# Tuning a nanobody against an excinuclease from Kurthia zopfii

Target excinuclease (possibly one domain of it): MNKRFKITKLDEQQNPTLTLEQCKEYFGTMPDFTYEDAFISKNKEGVTMTIKGDFFMWQIQDVSFPFRFFDGEIYVAVSHPIIMEKVQEIAGDLQAEFIEG

Starting nanobody: QVQLVETGGGLVQAGGSLRLSCAASGSTSSIDLYGWFRQAPGKEREFVATILRINGKTYYADSVKGRFTISRDNGKNMVYLQMHSLKPEDTAIYYCAAGRLSSDRGLITDDYWGQGTQVTVSS

The two are predicted to dock like this:
Amino acid sequence: MNKRFKITKLDEQQNPTLTLEQCKEYFGTMPDFTYEDAFISKNKEGVTMTIKGDFFMWQIQDVSFPFRFFDGEIYVAVSHPIIMEKVQEIAGDLQAEFIEG
Amino acid sequence: QVQLVETGGGLVQAGGSLRLSCAASGSTSSIDLYGWFRQAPGKEREFVATILRINGKTYYADSVKGRFTISRDNGKNMVYLQMHSLKPEDTAIYYCAAGRLSSDRGLITDDYWGQGTQVTVSS
């Protein structure tokens, strides 16, 4: 099933502490990621919509999957166990937690 | 269409080894990944291992890391699961799966499944 996860690092007051700068630095060292400041999507009527945001695109062979930084946390849709393995790798490297939600 | 046939299951004592094979046939050029899943009686099917078709990168469930190895023979459309240090909790029907990557929808799917092969690990 397709589930949403977030990668988060909370302080003692339960505030997210990851910053975009830290994420750009981390993902910038990884050859299987590229940063994009927009995501292009099409609705069922073929209308193109551009969603601005901070997207770290995981490259897997010839396709890519978004990890979105928003408000101190990283969000990803998990449709398959290998995406979950990547989530666990990132969380471990950042000394962060991963939570369904 | 793609057909997957597993072989190599059987009865083995704890601590033993077994190698499963999966023969893929049909339109295999459309496949992006192969994997193994298992299902024990009364439990949900669980992920075991995946290998990507083109670059060969592998992924494993935590419960099998260091004990199981997935591999492929590109020329023969064969996928293998080498199992070592088997435990009674590895007892299950093992299924080969083949799937696709779709970035449009952010999906990785397992589109084709074999009929399964039984692995029984006795204590």

The site combined a target helix carrying Pro81, Ile82 and Ile83, the adjoining Ser79 and His80, and strand residues Ile60, Val63 and Phe65 around a loop at Gln61. The nanobody's CDR2 met Ile60, Gln61 and Ile82, CDR3 stretched from the strands to the helix, and framework Phe47 rested on Pro81.

All structures and binding outcomes here are computed predictions, and none was measured. Numbering runs sequentially along each chain, without an antibody scheme. Substituted residues are the binder's and their contact partners are the target's. The baseline means the best design up to that point.

## 1. Tyr59Trp and Ile108Asp

Tyr59 in CDR2 leaned on Ile82. Ile108 in CDR3 sat among Phe65, His80, Ile82 and Ile83, its backbone hydrogen-bonded to Ser79. The predicted effect on binding was strongly negative, and no reliable pose emerged. Putting a charge into that largely hydrophobic cluster was the likeliest problem, though the bulky tryptophan may have contributed.

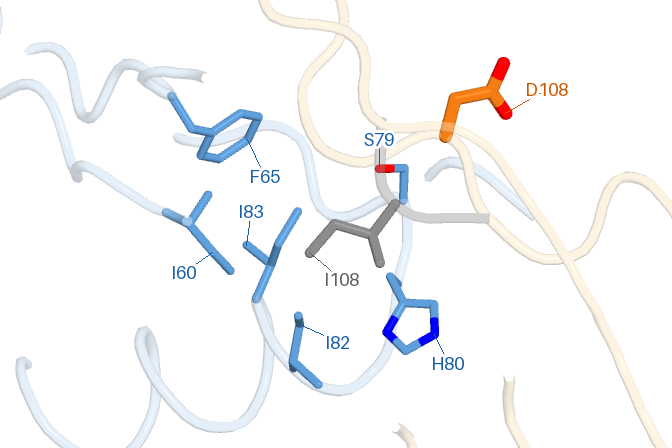
Ile108Asp, with the old side chain gray, the new one orange, and target residues including Phe65, His80 and Ile82 blue. These views use one predicted model apiece and draw its polar contacts as dashes; the text goes by what most predictions agree on, which may be fewer bonds.

## 2. Ser102Asp and Asp110Tyr

In CDR3, Ser102 grazed Phe65 and Asp110 hydrogen-bonded to His80. Placed in the baseline, these substitutions shifted predicted binding sharply for the worse. The complex could not be modelled with confidence, but a carboxylate beside Phe65 or a large ring against His80 could each have fitted poorly.

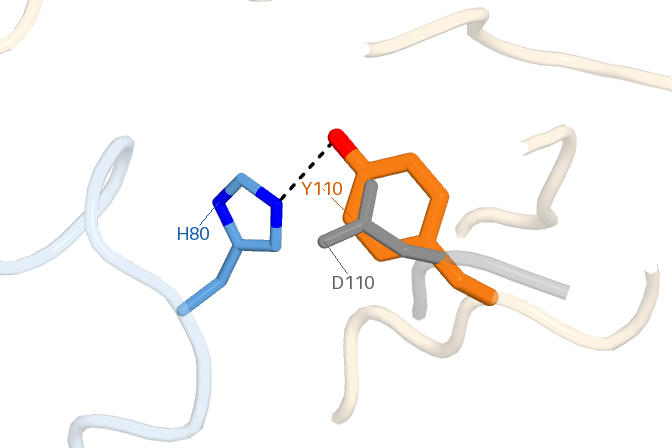
Asp110Tyr beside target His80.

## 3. Asp32Tyr and Asn55Leu

Asp32 in CDR1 brushed Gln61, while Asn55 in CDR2 lay against it and made a backbone hydrogen bond. Given this pair, predicted binding dropped steeply, leaving no dependable pose. Perhaps the surroundings of Gln61 suited polar side chains better than greasy ones.

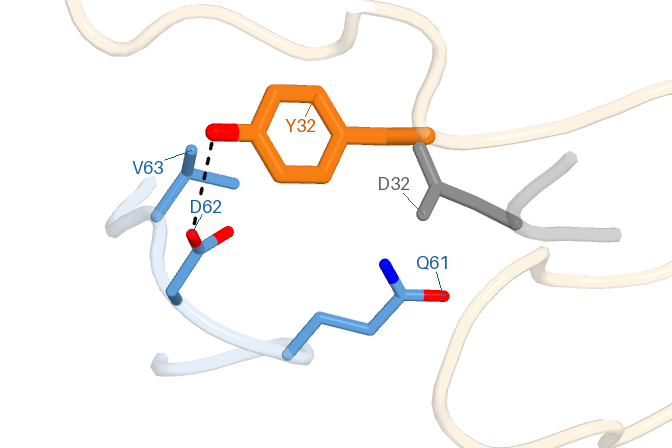
Asp32Tyr with target Gln61, Asp62 and Val63.

## 4. Thr50His and Tyr59Glu

Both original CDR2 residues pressed on Ile82. Judged against the baseline, the pair conferred greatly diminished predicted binding, with no trustworthy placement. A larger polar ring and a charge probably made poor partners for an aliphatic side chain.

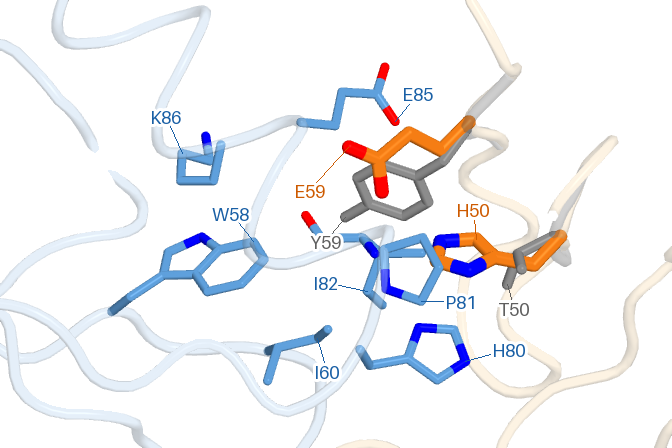
Thr50His and Tyr59Glu laid onto the earlier design's pose, near target His80, Ile82 and Glu85.

## 5. Tyr59Thr and Leu107Tyr

Tyr59 covered Ile82, and Leu107 in CDR3 lightly touched Asn2, Phe65 and Ser79. With these substitutions, the modelled complex was weaker. Thr59 met Glu85 instead of Ile82, Tyr107 rested on Asn2, and binder Lys57 came near target Lys86. Lost hydrophobic cover and charge repulsion were both plausible costs.

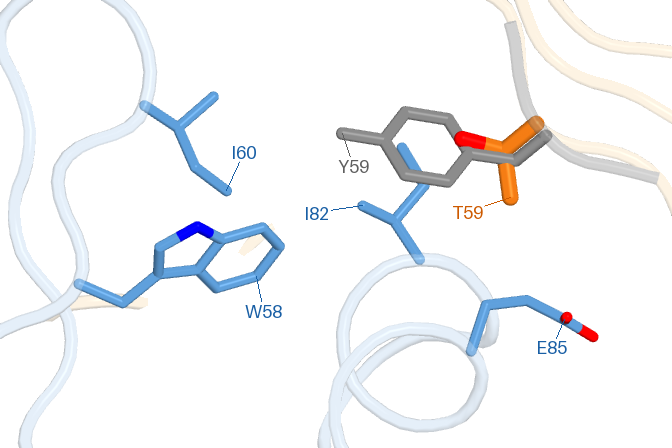
Tyr59Thr with target Trp58, Ile60, Ile82 and Glu85.

## 6. Asp32Leu and Ser103Lys

Asp32 only just reached Gln61, and Ser103 in CDR3 sat against Val63. This variant was predicted to bind less strongly than the baseline. Its pose was too uncertain for contacts to explain the loss.

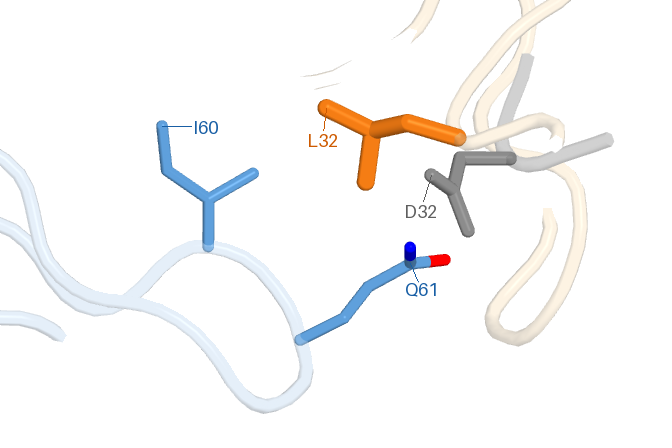
Asp32Leu near target Ile60 and Gln61.

## 7. Ser103Gly and Gly106Gln

Ser103 contacted Val63, and the backbone of Gly106, also in CDR3, hydrogen-bonded to Ser79. The computed effect on binding was positive, and both substitutions entered the baseline.

Gly103 only skimmed Val63, while Gln106 traded the Ser79 bond for packing against Phe39, Phe65 and Pro66. Glutamine is long enough to lie across such rings without bringing a charge, which probably helped. The flexibility of Gly103 may also have let the loop adjust.

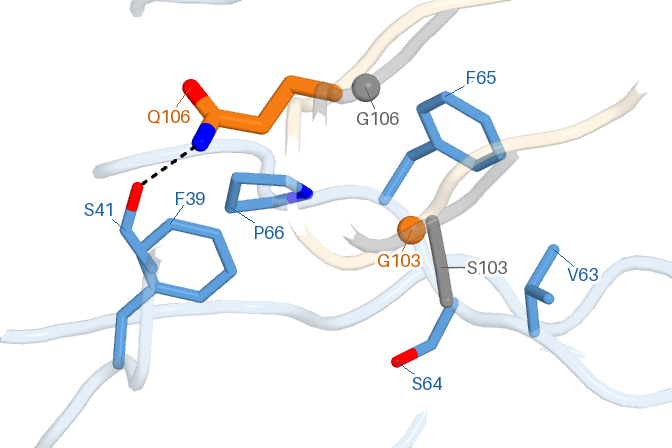
Ser103Gly and Gly106Gln with target Phe39, Val63, Phe65 and Pro66.

## 8. Asn55Gln, Arg105Gln and Asp110Ile

Asn55 bonded to Gln61 through its backbone, Arg105 in CDR3 had no consistent partner, and Asp110 bonded to His80. The trio left predicted binding about where it was and was not kept. Gln55 retained the bond and packed against Gln61, Gln105 stayed free, and Ile110 lay on His80. Binder Thr50 and Leu101 also reached His80 and Phe65, respectively. The added packing may simply have offset the lost hydrogen bond.

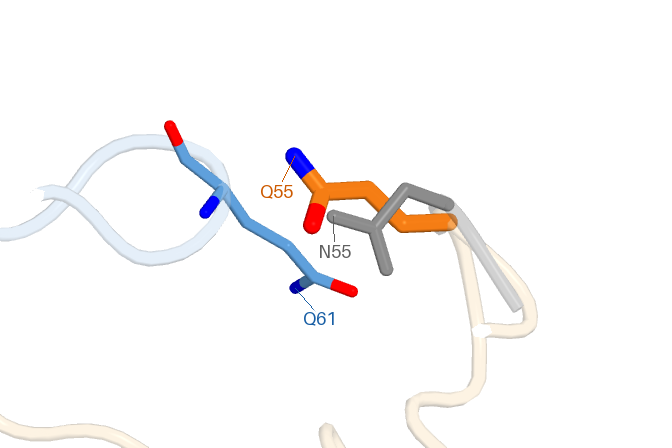
Asn55Gln beside target Gln61.

## 9. Gln106Arg and Leu107Trp

Gln106 lay across Phe39, Phe65 and Pro66, while Leu107 skimmed Asn2, Phe65 and Ser79. With both replaced, expected binding fell heavily and no convincing pose remained. Adjacent bulky residues, one of them charged, may have crowded this stretch of CDR3.

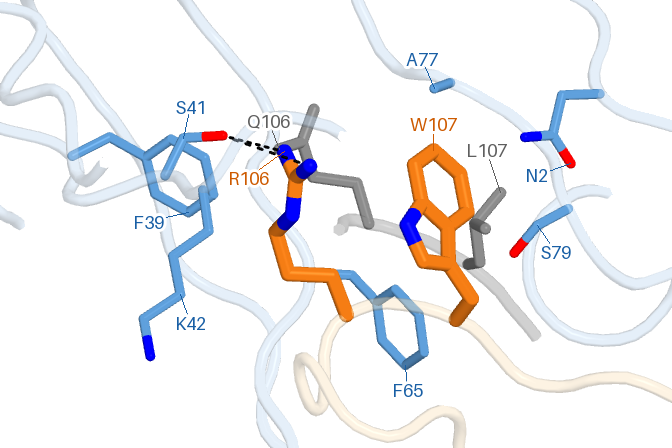
Gln106Arg and Leu107Trp with target Asn2, Phe39, Phe65 and Ser79.

## 10. Tyr59Phe and Arg105Gln

Tyr59 still rested on Ile82, and Arg105 still lacked a lasting contact. Against the baseline, the pair conferred improved predicted binding, and both were carried forward. Phe59 held Ile82 and added Trp58, while Gln105 found no regular partner. Removing the hydroxyl plausibly suited this hydrophobic patch, although losing the arginine's charge could also have mattered.

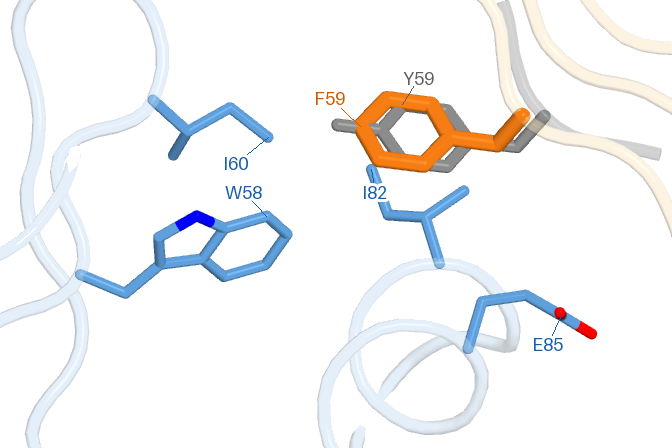
Tyr59Phe with target Trp58, Ile60, Ile82 and Glu85.

## 11. Asn55Gln and Leu101Ile

Asn55 engaged Gln61, and Leu101 in CDR3 touched Ile60, Gln61 and Val63. When these substitutions were introduced, the modelled complex was about as tight as before, so the baseline stood. Gln55 added a hydrogen bond to the Gln61 backbone, and Ile101 exchanged Gln61 for Phe65. These conservative changes apparently rearranged contacts with little net gain.

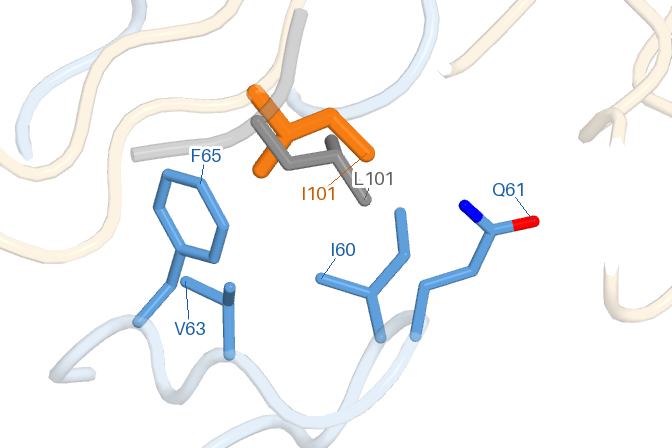
Leu101Ile with target Ile60, Gln61, Val63 and Phe65.

## 12. Thr50Gln, Asn55Leu and Asp104Val

Thr50 contacted Ile82, Asn55 held Gln61, and Asp104 in CDR3 brushed Lys42. The variant was predicted to bind far less strongly than the baseline. Without a reliable pose the cause was unclear, though Asn55Leu and a larger residue at position 50 had each featured in an earlier heavy loss.

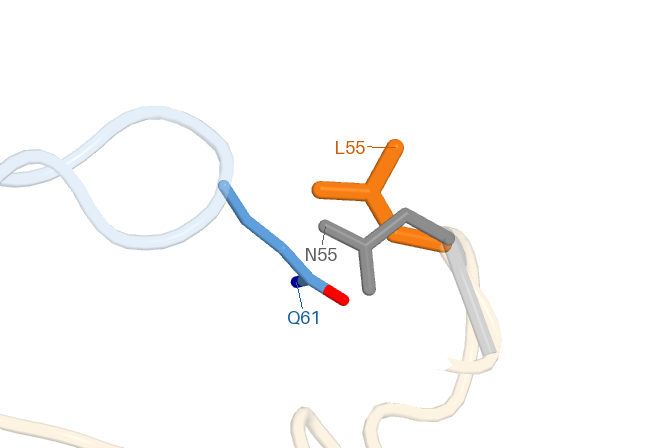
Asn55Leu laid onto the earlier design's pose, beside target Gln61.

## 13. Leu33Arg and Leu107Phe

Leu33 in CDR1 grazed His80, and Leu107 sat loosely by Asn2, Phe65 and Ser79. The effect on computed binding was severely negative, and the binder could not be placed with confidence. Such light original contacts did not explain the loss, but there may have been little room for arginine or a ring.

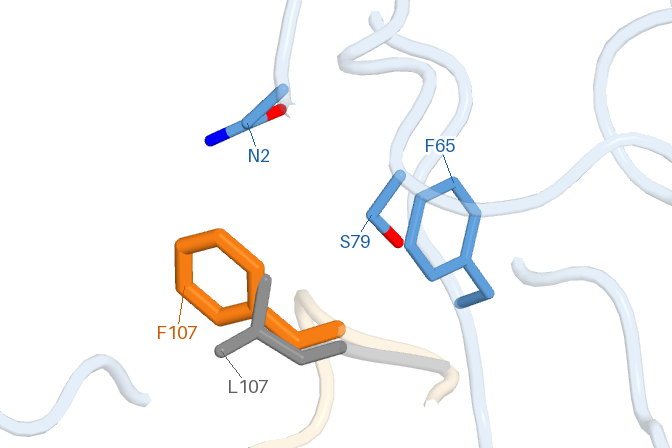
Leu107Phe with target Asn2, Phe65 and Ser79.

## 14. Asn55Gln, Leu101Ile and Asp110Ile

Asn55 met Gln61, Leu101 covered Ile60, Gln61 and Val63, and Asp110 hydrogen-bonded to His80. Together the substitutions shifted predicted binding favorably, and all three joined the baseline.

Gln55 again added a bond to the Gln61 backbone, Ile101 contacted Ile60 and Val63, and Ile110 packed against His80. Binder Thr50 also reached His80, and binder Asp32 and Asp104 gained backbone hydrogen bonds to Gln61 and Lys42, respectively. Binder Asp62 no longer sat near the like-charged Glu85, although Phe59 lost Trp58 and Ile108 lost Phe65.

Only Asp110Ile separated this from design 11, suggesting that a branched hydrophobic residue suited His80. The benefit seemed to depend on context, since design 8 contained it without gaining.

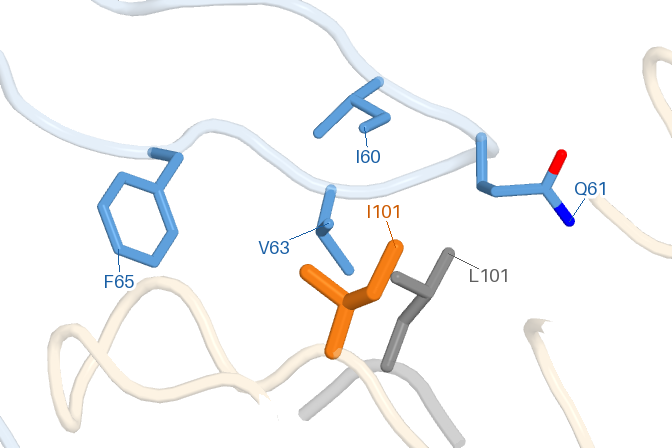
Leu101Ile among target Ile60, Gln61, Val63 and Phe65.

## 15. Gln105Leu and Leu107Ile

In this baseline, Gln105 lightly touched Lys42 and Asn43, and Leu107 rested on Asn2. Given these substitutions, predicted binding dropped. Leu105 packed against Lys42 and Asn43, and Ile107 against Asn2 and Ser79. The extra contact was with polar residues, where hydrophobic cover may have displaced water without replacing its hydrogen bonds.

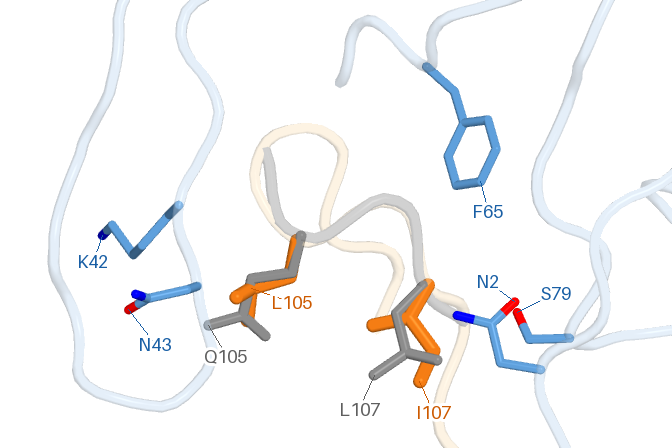
Gln105Leu and Leu107Ile with target Asn2, Lys42, Asn43 and Ser79.

## 16. Leu52Ile, Gly103Asn and Leu107Phe

Leu52 in CDR2 lay on Ile60 and Gln61. Gly103 skimmed Phe39, Ser64, Phe65 and Pro66, and Leu107 touched Asn2. Judged against the baseline, the trio gave much poorer predicted binding.

Ile52 kept only Gln61, Asn103 met Val63, and Phe107 added Ser79. Binder Ile101 lost Ile60, and binder Asp32 and Gln55 lost the bonds from their backbones to Gln61. New framework contacts with Pro81 and Glu85, plus a salt bridge from binder Lys57 to the target's own Asp32, did not compensate. The binder had probably shifted away from Ile60 and Gln61.

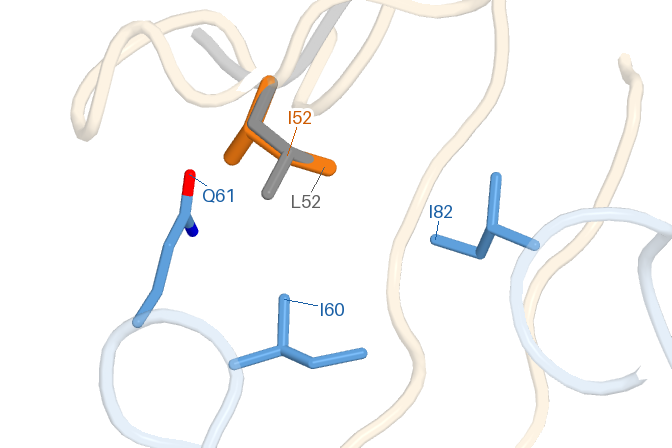
Leu52Ile with target Ile60, Gln61 and Ile82.

## 17. Ile54Thr, Phe59Tyr and Gln106Gly

Ile54 in CDR2 rested on Gln61, Phe59 on Ile82 and Glu85, and Gln106 on Phe39 and Pro66. With these changes, the modelled complex was weaker. Thr54 hydrogen-bonded to Gln61, but binder Gln55 lost its bond to that residue's backbone. Tyr59 kept both contacts, while Gly106 made only glancing ones. Lost packing at position 106 was a likely contributor, consistent with design 7, though it was never tested alone.

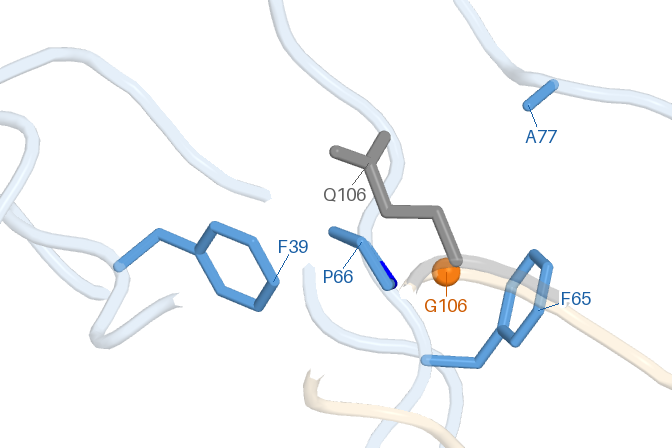
Gln106Gly with target Phe39, Phe65, Pro66 and Ala77.

## What this target wants from a binder

Design 14 was the best overall, with predicted binding far better than the start. It carried Asn55Gln, Tyr59Phe, Leu101Ile, Ser103Gly, Arg105Gln, Gly106Gln and Asp110Ile, and its interface was modelled with confidence.

Final nanobody: QVQLVETGGGLVQAGGSLRLSCAASGSTSSIDLYGWFRQAPGKEREFVATILRIQGKTFYADSVKGRFTISRDNGKNMVYLQMHSLKPEDTAIYYCAAGRISGDQQLITIDYWGQGTQVTVSS

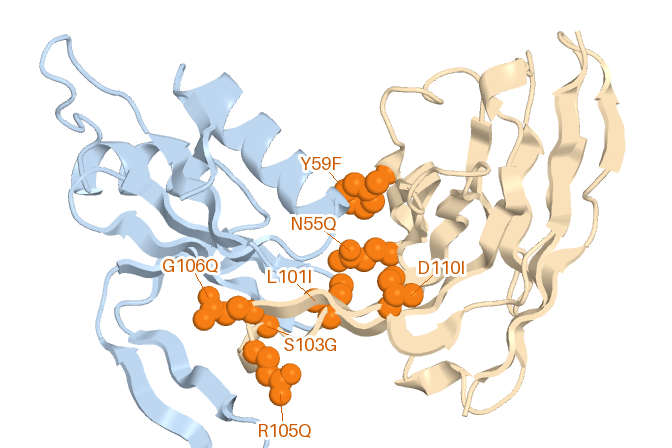
The final complex, with the target pale blue, the binder pale orange, and side chains that differ from the start as orange spheres.

The predictions favored close, mostly hydrophobic packing around target His80 and the helix, supplied by binder Phe47, a small Thr50, Phe59, Ile108 and Ile110. Aliphatic Leu52 and Ile101 covered the target's Ile60 and Val63 patch. Neutral glutamines suited binder position 55, bonding to target Gln61, and position 106, lying on target Phe39 and Pro66, with glycine at 103 and glutamine at 105 alongside.

They disfavored charges facing target Ile82, larger residues at binder position 50, hydrophobic replacements at 32, 55 and 105, and every replacement tried for Leu107. Those substitutions always came with others, so each warning is provisional. Overall, the models favored side chains that matched their patch in size and polarity, and extra contacts alone were no guarantee of a gain.